Engineer: A phenylalanine sits on a strand of our target, the copper chaperone CopZ from Desulfotruncus, where a minibinder meets it.

Target: MSEYNHMGVPVVKSVLFEVKGMNTPEDRINVMNAIHKYSGVLFIDVNMHEEKVKVDYDPNNITIGDMCRYIESENYIVDVLSDS

Starting binder: SLYNPSGKPVTVPLPKGEPVDAEKVADDIIKKAKLKLKSEEERRNILIAARLGLARMKKKGARVVAVMLLGNNIVFVDEDGNLYSVRIPPPAQ

Analyst: That is the target's Phe43. The binder pairs a strand with this one and also reaches the neighbouring helix. Every structure and binding effect here is computed, not measured. Each trial is compared with the best design so far, the reference.

Engineer: The binder's Val86 rests on Phe43. How does V86I change binding?

Analyst: Predicted binding stays as is. Isoleucine touches the same ring, apparently gaining nothing from its extra carbon. Valine stays.

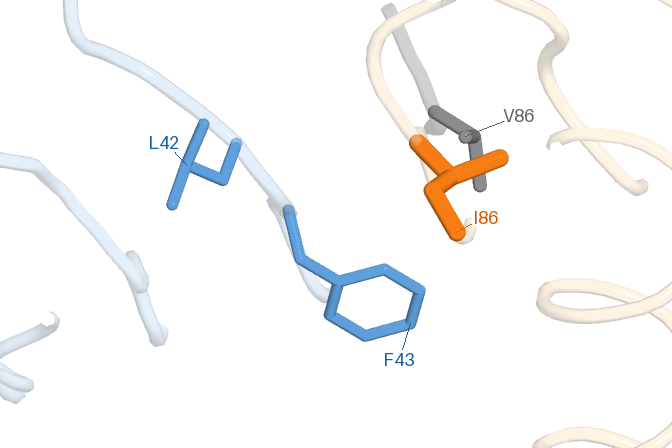
V86I beside the target's Leu42 and Phe43, with the old side chain gray, the new one orange and target residues blue. Throughout, dashed lines are the polar contacts of just the one model drawn; the text follows the consensus of the predictions, so the two can differ.

Engineer: Ile48, in the binder's second helix, has no lasting target contact. Would I48L compromise the hold?

Analyst: Unlikely; the modelled hold tightens, and I48L enters the reference. Leucine makes no lasting contact either, so contacts don't explain this. It may simply suit the helix better.

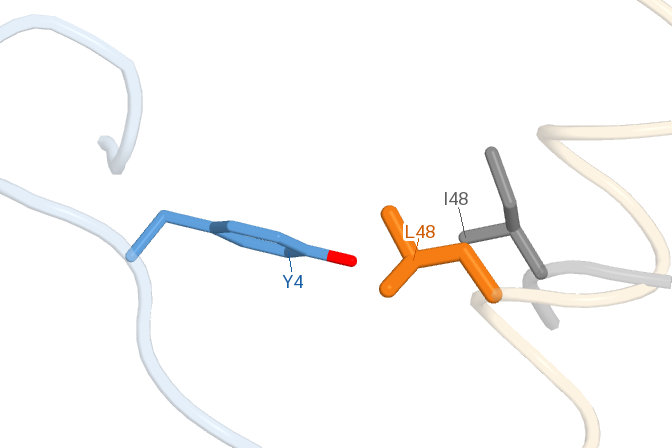
I48L with the target's Tyr4.

Engineer: Lys60, on that helix, forms a salt bridge with the target's Asp45. Does K60H leave binding intact?

Analyst: Yes, and predicted binding improves, so we keep it. Histidine only grazes Asp45, which now pairs with the binder's Arg56, while the binder's Tyr84 leaves Phe43. Removing the lysine may free Asp45 for the arginine.

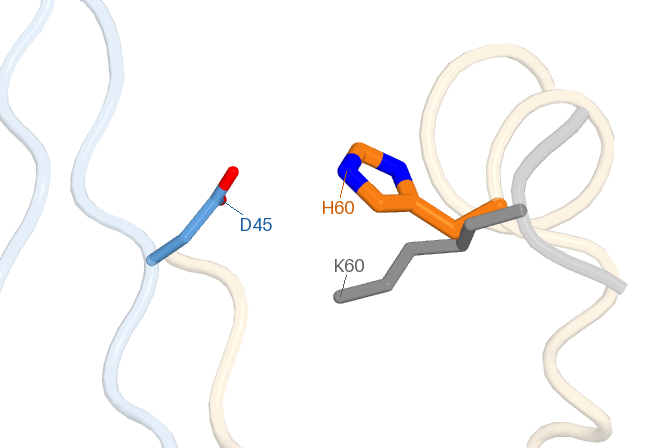
K60H near the target's Asp45.

Engineer: Asn73, on the binder's second strand, touches and hydrogen-bonds to the target's His36. Rate N73Y.

Analyst: Neutral, by prediction, so asparagine stays. Tyrosine lies against the target's His36 and Val41 and bonds to the backbone of Tyr38 and Val41, perhaps offsetting the lost histidine bond.

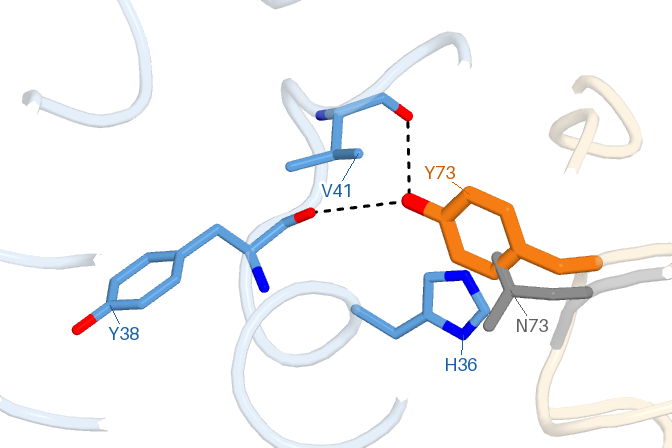
N73Y with the target's His36, Tyr38 and Val41.

Engineer: The binder's Arg56 lies on Phe43 and bridges to the target's Asp45 and Asp56, near its Lys54. Is R56V a gain or a loss?

Analyst: A large predicted loss, and we drop it. No reliable bound arrangement emerges. Valine presumably lacks both the reach and the charge for those aspartates.

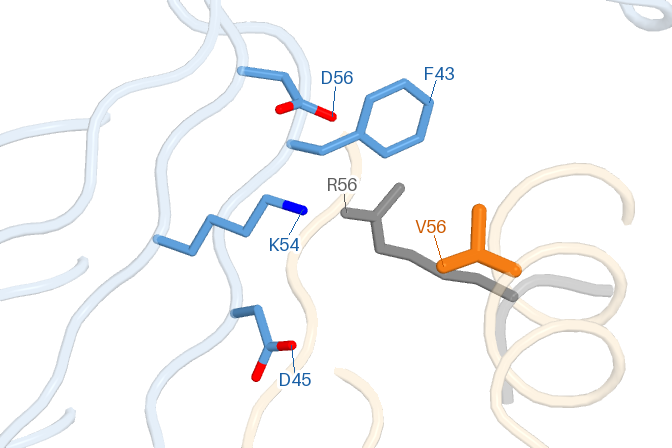
R56V with the target's Phe43, Asp45, Lys54 and Asp56.

Engineer: Asn82, on the binder's third strand, hydrogen-bonds to the backbone of the target's Met48. What does N82L do?

Analyst: It severely erodes predicted binding and is set aside. The binder finds no convincing placement, perhaps because leucine's side chain cannot make that bond.

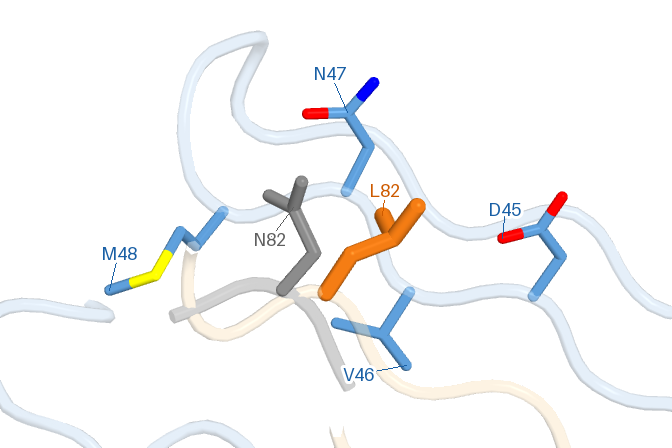
N82L beside the target's Asp45 through Met48.

Engineer: The binder's Gly81 just brushes Met48. Would G81D weaken the hold?

Analyst: No, the computed hold strengthens, and G81D joins the reference. Aspartate forms a salt bridge and a backbone hydrogen bond with the target's Arg28, so charge pairing is the likely reason. The binder's Gly7 also bonds to the target's Asn33, and its Leu83 meets the target's Val46.

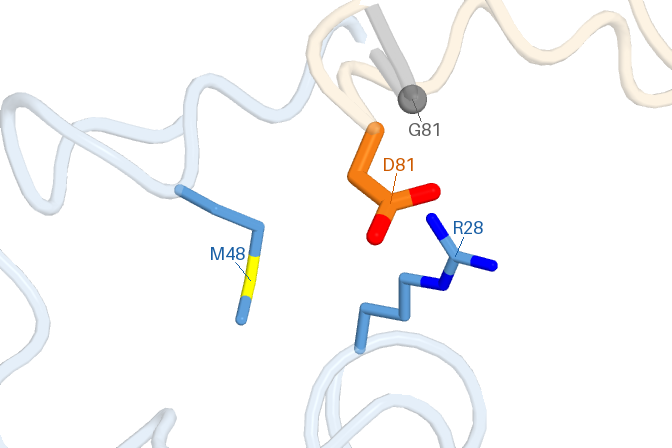
G81D with the target's Arg28 and Met48.

Engineer: The binder's Tyr84 lies against Asp45. Does binding survive Y84I intact?

Analyst: No, predicted binding is impaired, so tyrosine stays. Isoleucine still touches Asp45, but neighbouring Leu83 loses the target's Val46. A branched, wholly nonpolar side chain may sit poorly beside this acid.

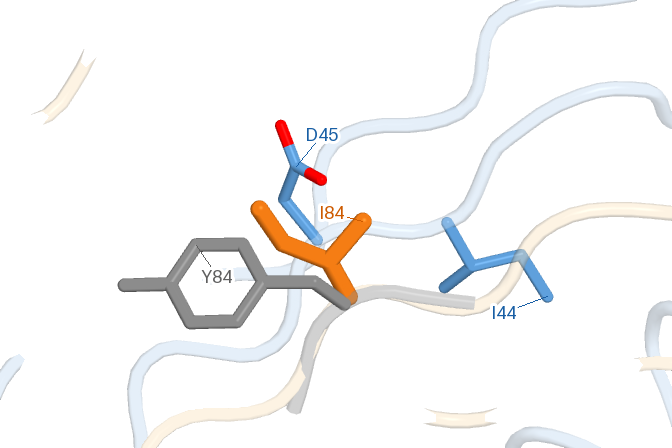
Y84I with the target's Ile44 and Asp45.

Engineer: Pro13, in a binder loop, has no regular contact with the target. How do you rate P13D?

Analyst: Neutral in the model, and not adopted. Aspartate makes no regular contact either. Contacts with the target's Ile29 and Asn33 shift elsewhere, apparently without net effect.

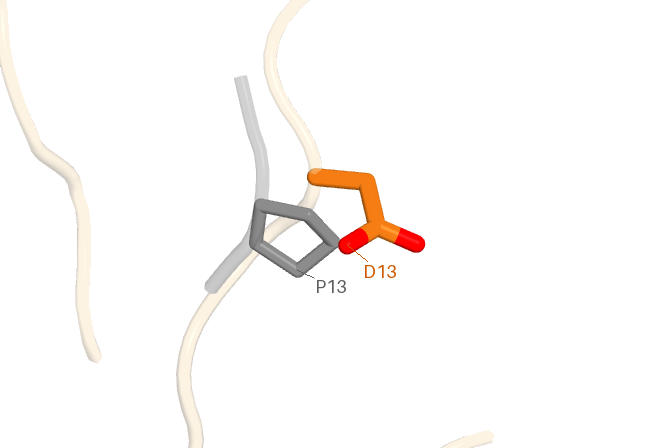
P13D, with no target residue close enough to draw.

Engineer: In the current reference, the binder's Asn82 touches the target's Asn47 as well as bonding to Met48. Is N82L a gain or a loss here?

Analyst: A heavy predicted loss, so asparagine remains. Again no trustworthy complex appears, suggesting that the added Asp81 cannot compensate for losing this polar side chain.

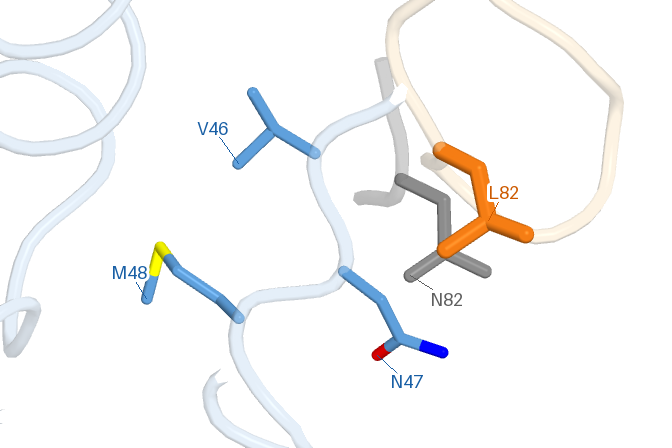
N82L with the target's Val46, Asn47 and Met48.

Engineer: Leu52, in the binder's second helix, sits against Phe43. Explain briefly what L52F does.

Analyst: It sharply reduces predicted binding and is discarded. The new ring still touches Phe43, and the binder's Met68 reaches the target's Ile29. Contacts don't explain the drop, though crowding is possible.

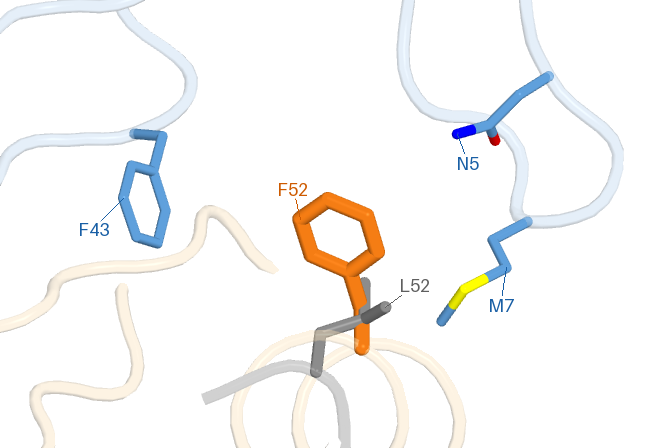
L52F with the target's Asn5, Met7 and Phe43.

Engineer: Val77, on the binder's second strand, only skims Arg28. Would V77D compromise the hold?

Analyst: Unlikely; the hold is predicted to tighten, and the reference takes V77D. Aspartate forms a salt bridge with Arg28, which seems to outweigh the binder's Leu83 slipping off Val46.

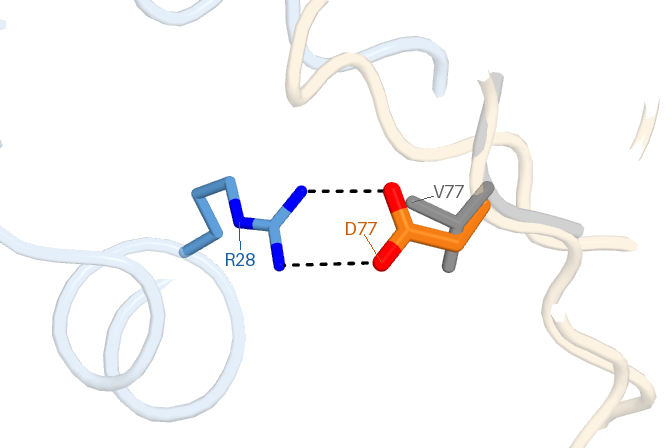
V77D with the target's Arg28.

Engineer: The binder's Arg56 still spans Phe43 and both target aspartates. Does R56I leave binding intact?

Analyst: No, predicted binding falls steeply, and arginine stays. Isoleucine keeps Phe43 but forms no salt bridges, and the binder's Asn73 loses its bond to His36. Covering the ring seems insufficient.

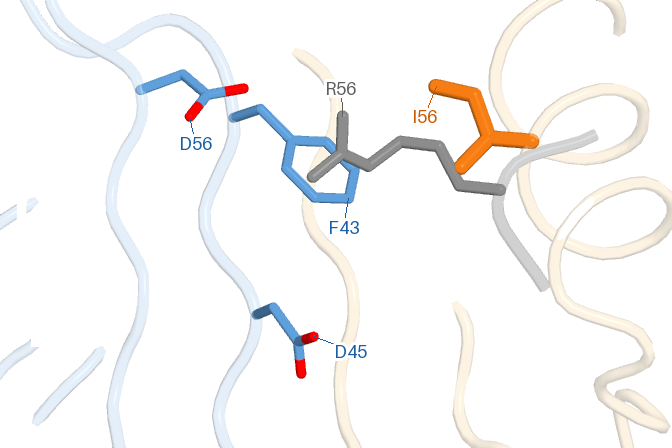
R56I with the target's Phe43, Asp45 and Asp56.

Engineer: Rate R56A, at that same arginine.

Analyst: Very harmful, by prediction, and not kept. Alanine holds no lasting target contact, presumably being too short for either the ring or the acids.

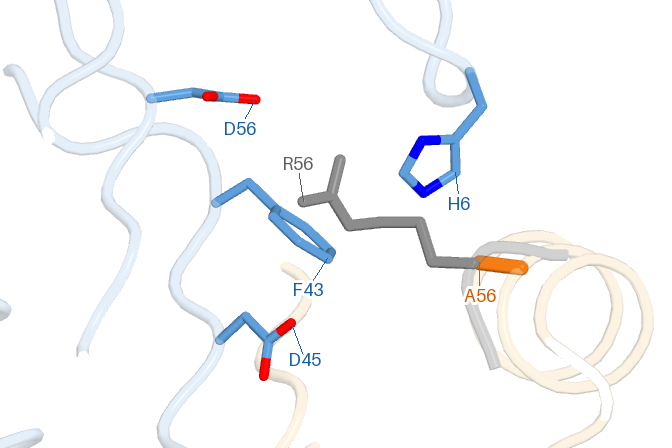
R56A with the target's His6, Phe43, Asp45 and Asp56.

Engineer: The binder's Asn73 bonds to His36 in the reference. Is N73T a gain or a loss?

Analyst: A predicted loss, so we leave it out. Threonine touches His36 without the bond, and binder contacts with the target's Asn33 and Ile44 lapse. Unlike tyrosine, it may be too short to find substitute bonds.

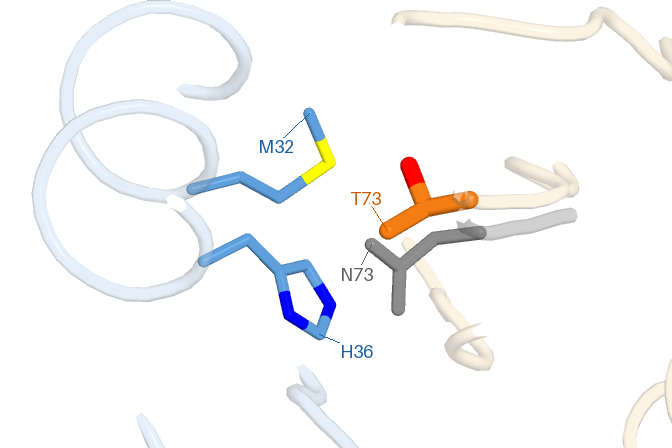
N73T with the target's Met32 and His36.

Engineer: The binder's Leu83 lies on the target's Arg28 and Met32 and pairs backbones with Val46. How does L83I affect binding?

Analyst: It erodes predicted binding, so leucine stays. Isoleucine keeps the pairing and touches the target's Arg28, Ile29 and Val46, but loses Met32. Other binder contacts with Asn33 and Ile44 go too. Branching nearer the backbone may spoil the fit.

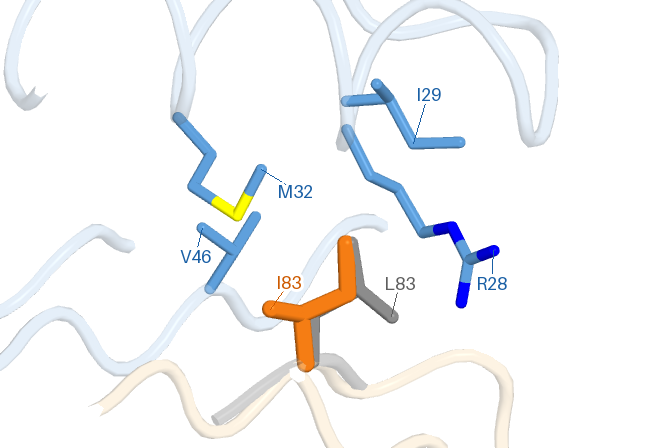
L83I with the target's Arg28, Ile29, Met32 and Val46.

Engineer: Back to the binder's Tyr84, against Asp45. Would Y84D loosen the hold?

Analyst: Unlikely; the modelled hold stays about the same, and the reference is unchanged. Yet aspartate puts like charge beside Asp45, and the binder's Arg56 loses both salt bridges. Contacts don't explain this tolerance, which warns against crediting those bridges alone for arginine's value.

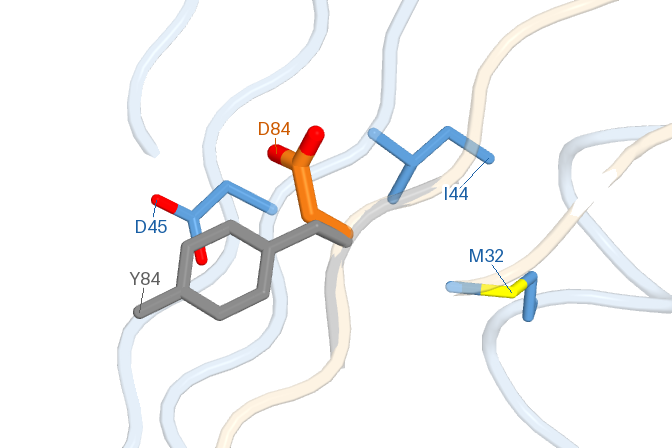
Y84D with the target's Met32, Ile44 and Asp45.

Engineer: With the binder's Arg56 on Phe43 and the two acids, does R56M preserve binding?

Analyst: No, predicted binding suffers badly, and we pass on it. Methionine reaches Phe43 without salt bridges, and the binder's Asp81 leaves Met48. Length apparently cannot replace the charged tip.

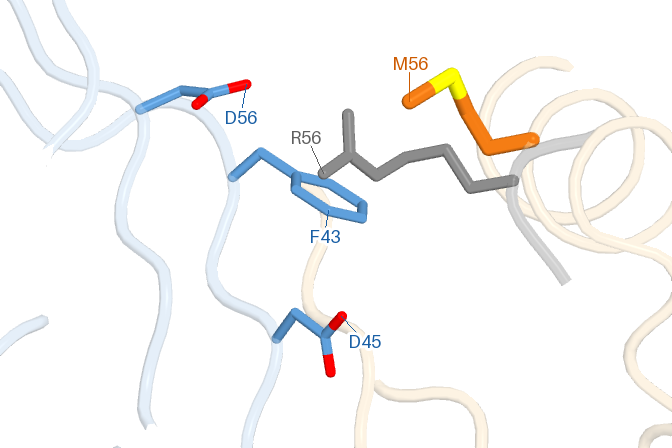
R56M with the target's Phe43, Asp45 and Asp56.

Engineer: And how do you rate R56L at that arginine?

Analyst: Strongly harmful in the model, so arginine remains. Leucine and the binder's Tyr84 both touch Phe43, but the bridges vanish and Asp81 again leaves Met48. Nonpolar contact seems a poor substitute here.

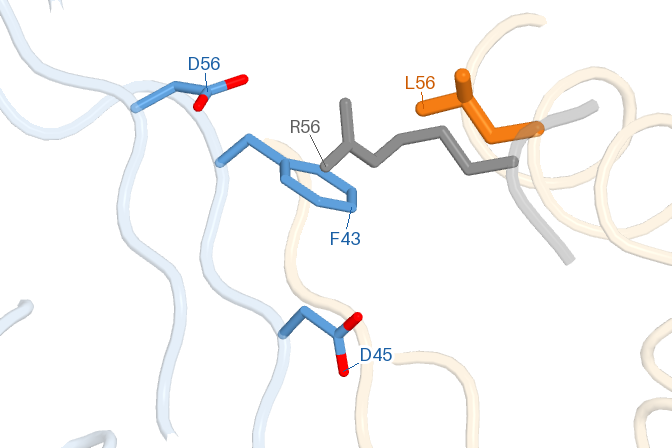
R56L with the target's Phe43, Asp45 and Asp56.

Engineer: Which design comes out best overall?

Analyst: The one carrying I48L+K60H+V77D+G81D. It is predicted to bind far better than the start, with a confidently modelled interface.

Final binder: SLYNPSGKPVTVPLPKGEPVDAEKVADDIIKKAKLKLKSEEERRNILLAARLGLARMKKHGARVVAVMLLGNNIVFDDEDDNLYSVRIPPPAQ

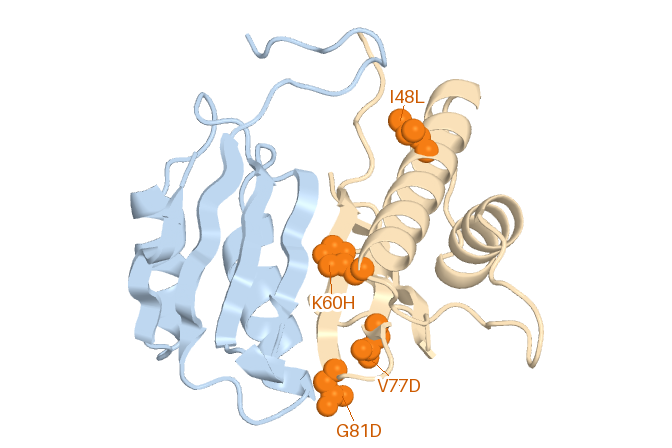
The final complex, with the target pale blue, the binder pale orange and side chains that differ from the start as orange spheres.

Engineer: What does this target want from a binder?

Analyst: The predictions favor a strand paired with the target's Leu42, Ile44 and Val46, through binder positions 87, 85 and 83. Around the target's Phe43, they favor leucine at binder position 52, valine or isoleucine at 86, and above all arginine at 56, which also reaches the target's Asp45 and Asp56.

On the target's helix, they favor aspartates at binder positions 77 and 81 facing Arg28, leucine at 83 against Met32, and a hydrogen-bonding side chain with enough reach at 73, beside His36. They also favor asparagine at binder position 82, histidine over lysine at 60, and leucine over isoleucine at 48. By the same predictions, avoid nonpolar replacements at 56, leucine at 82, phenylalanine at 52, threonine at 73, and isoleucine at 83 or 84.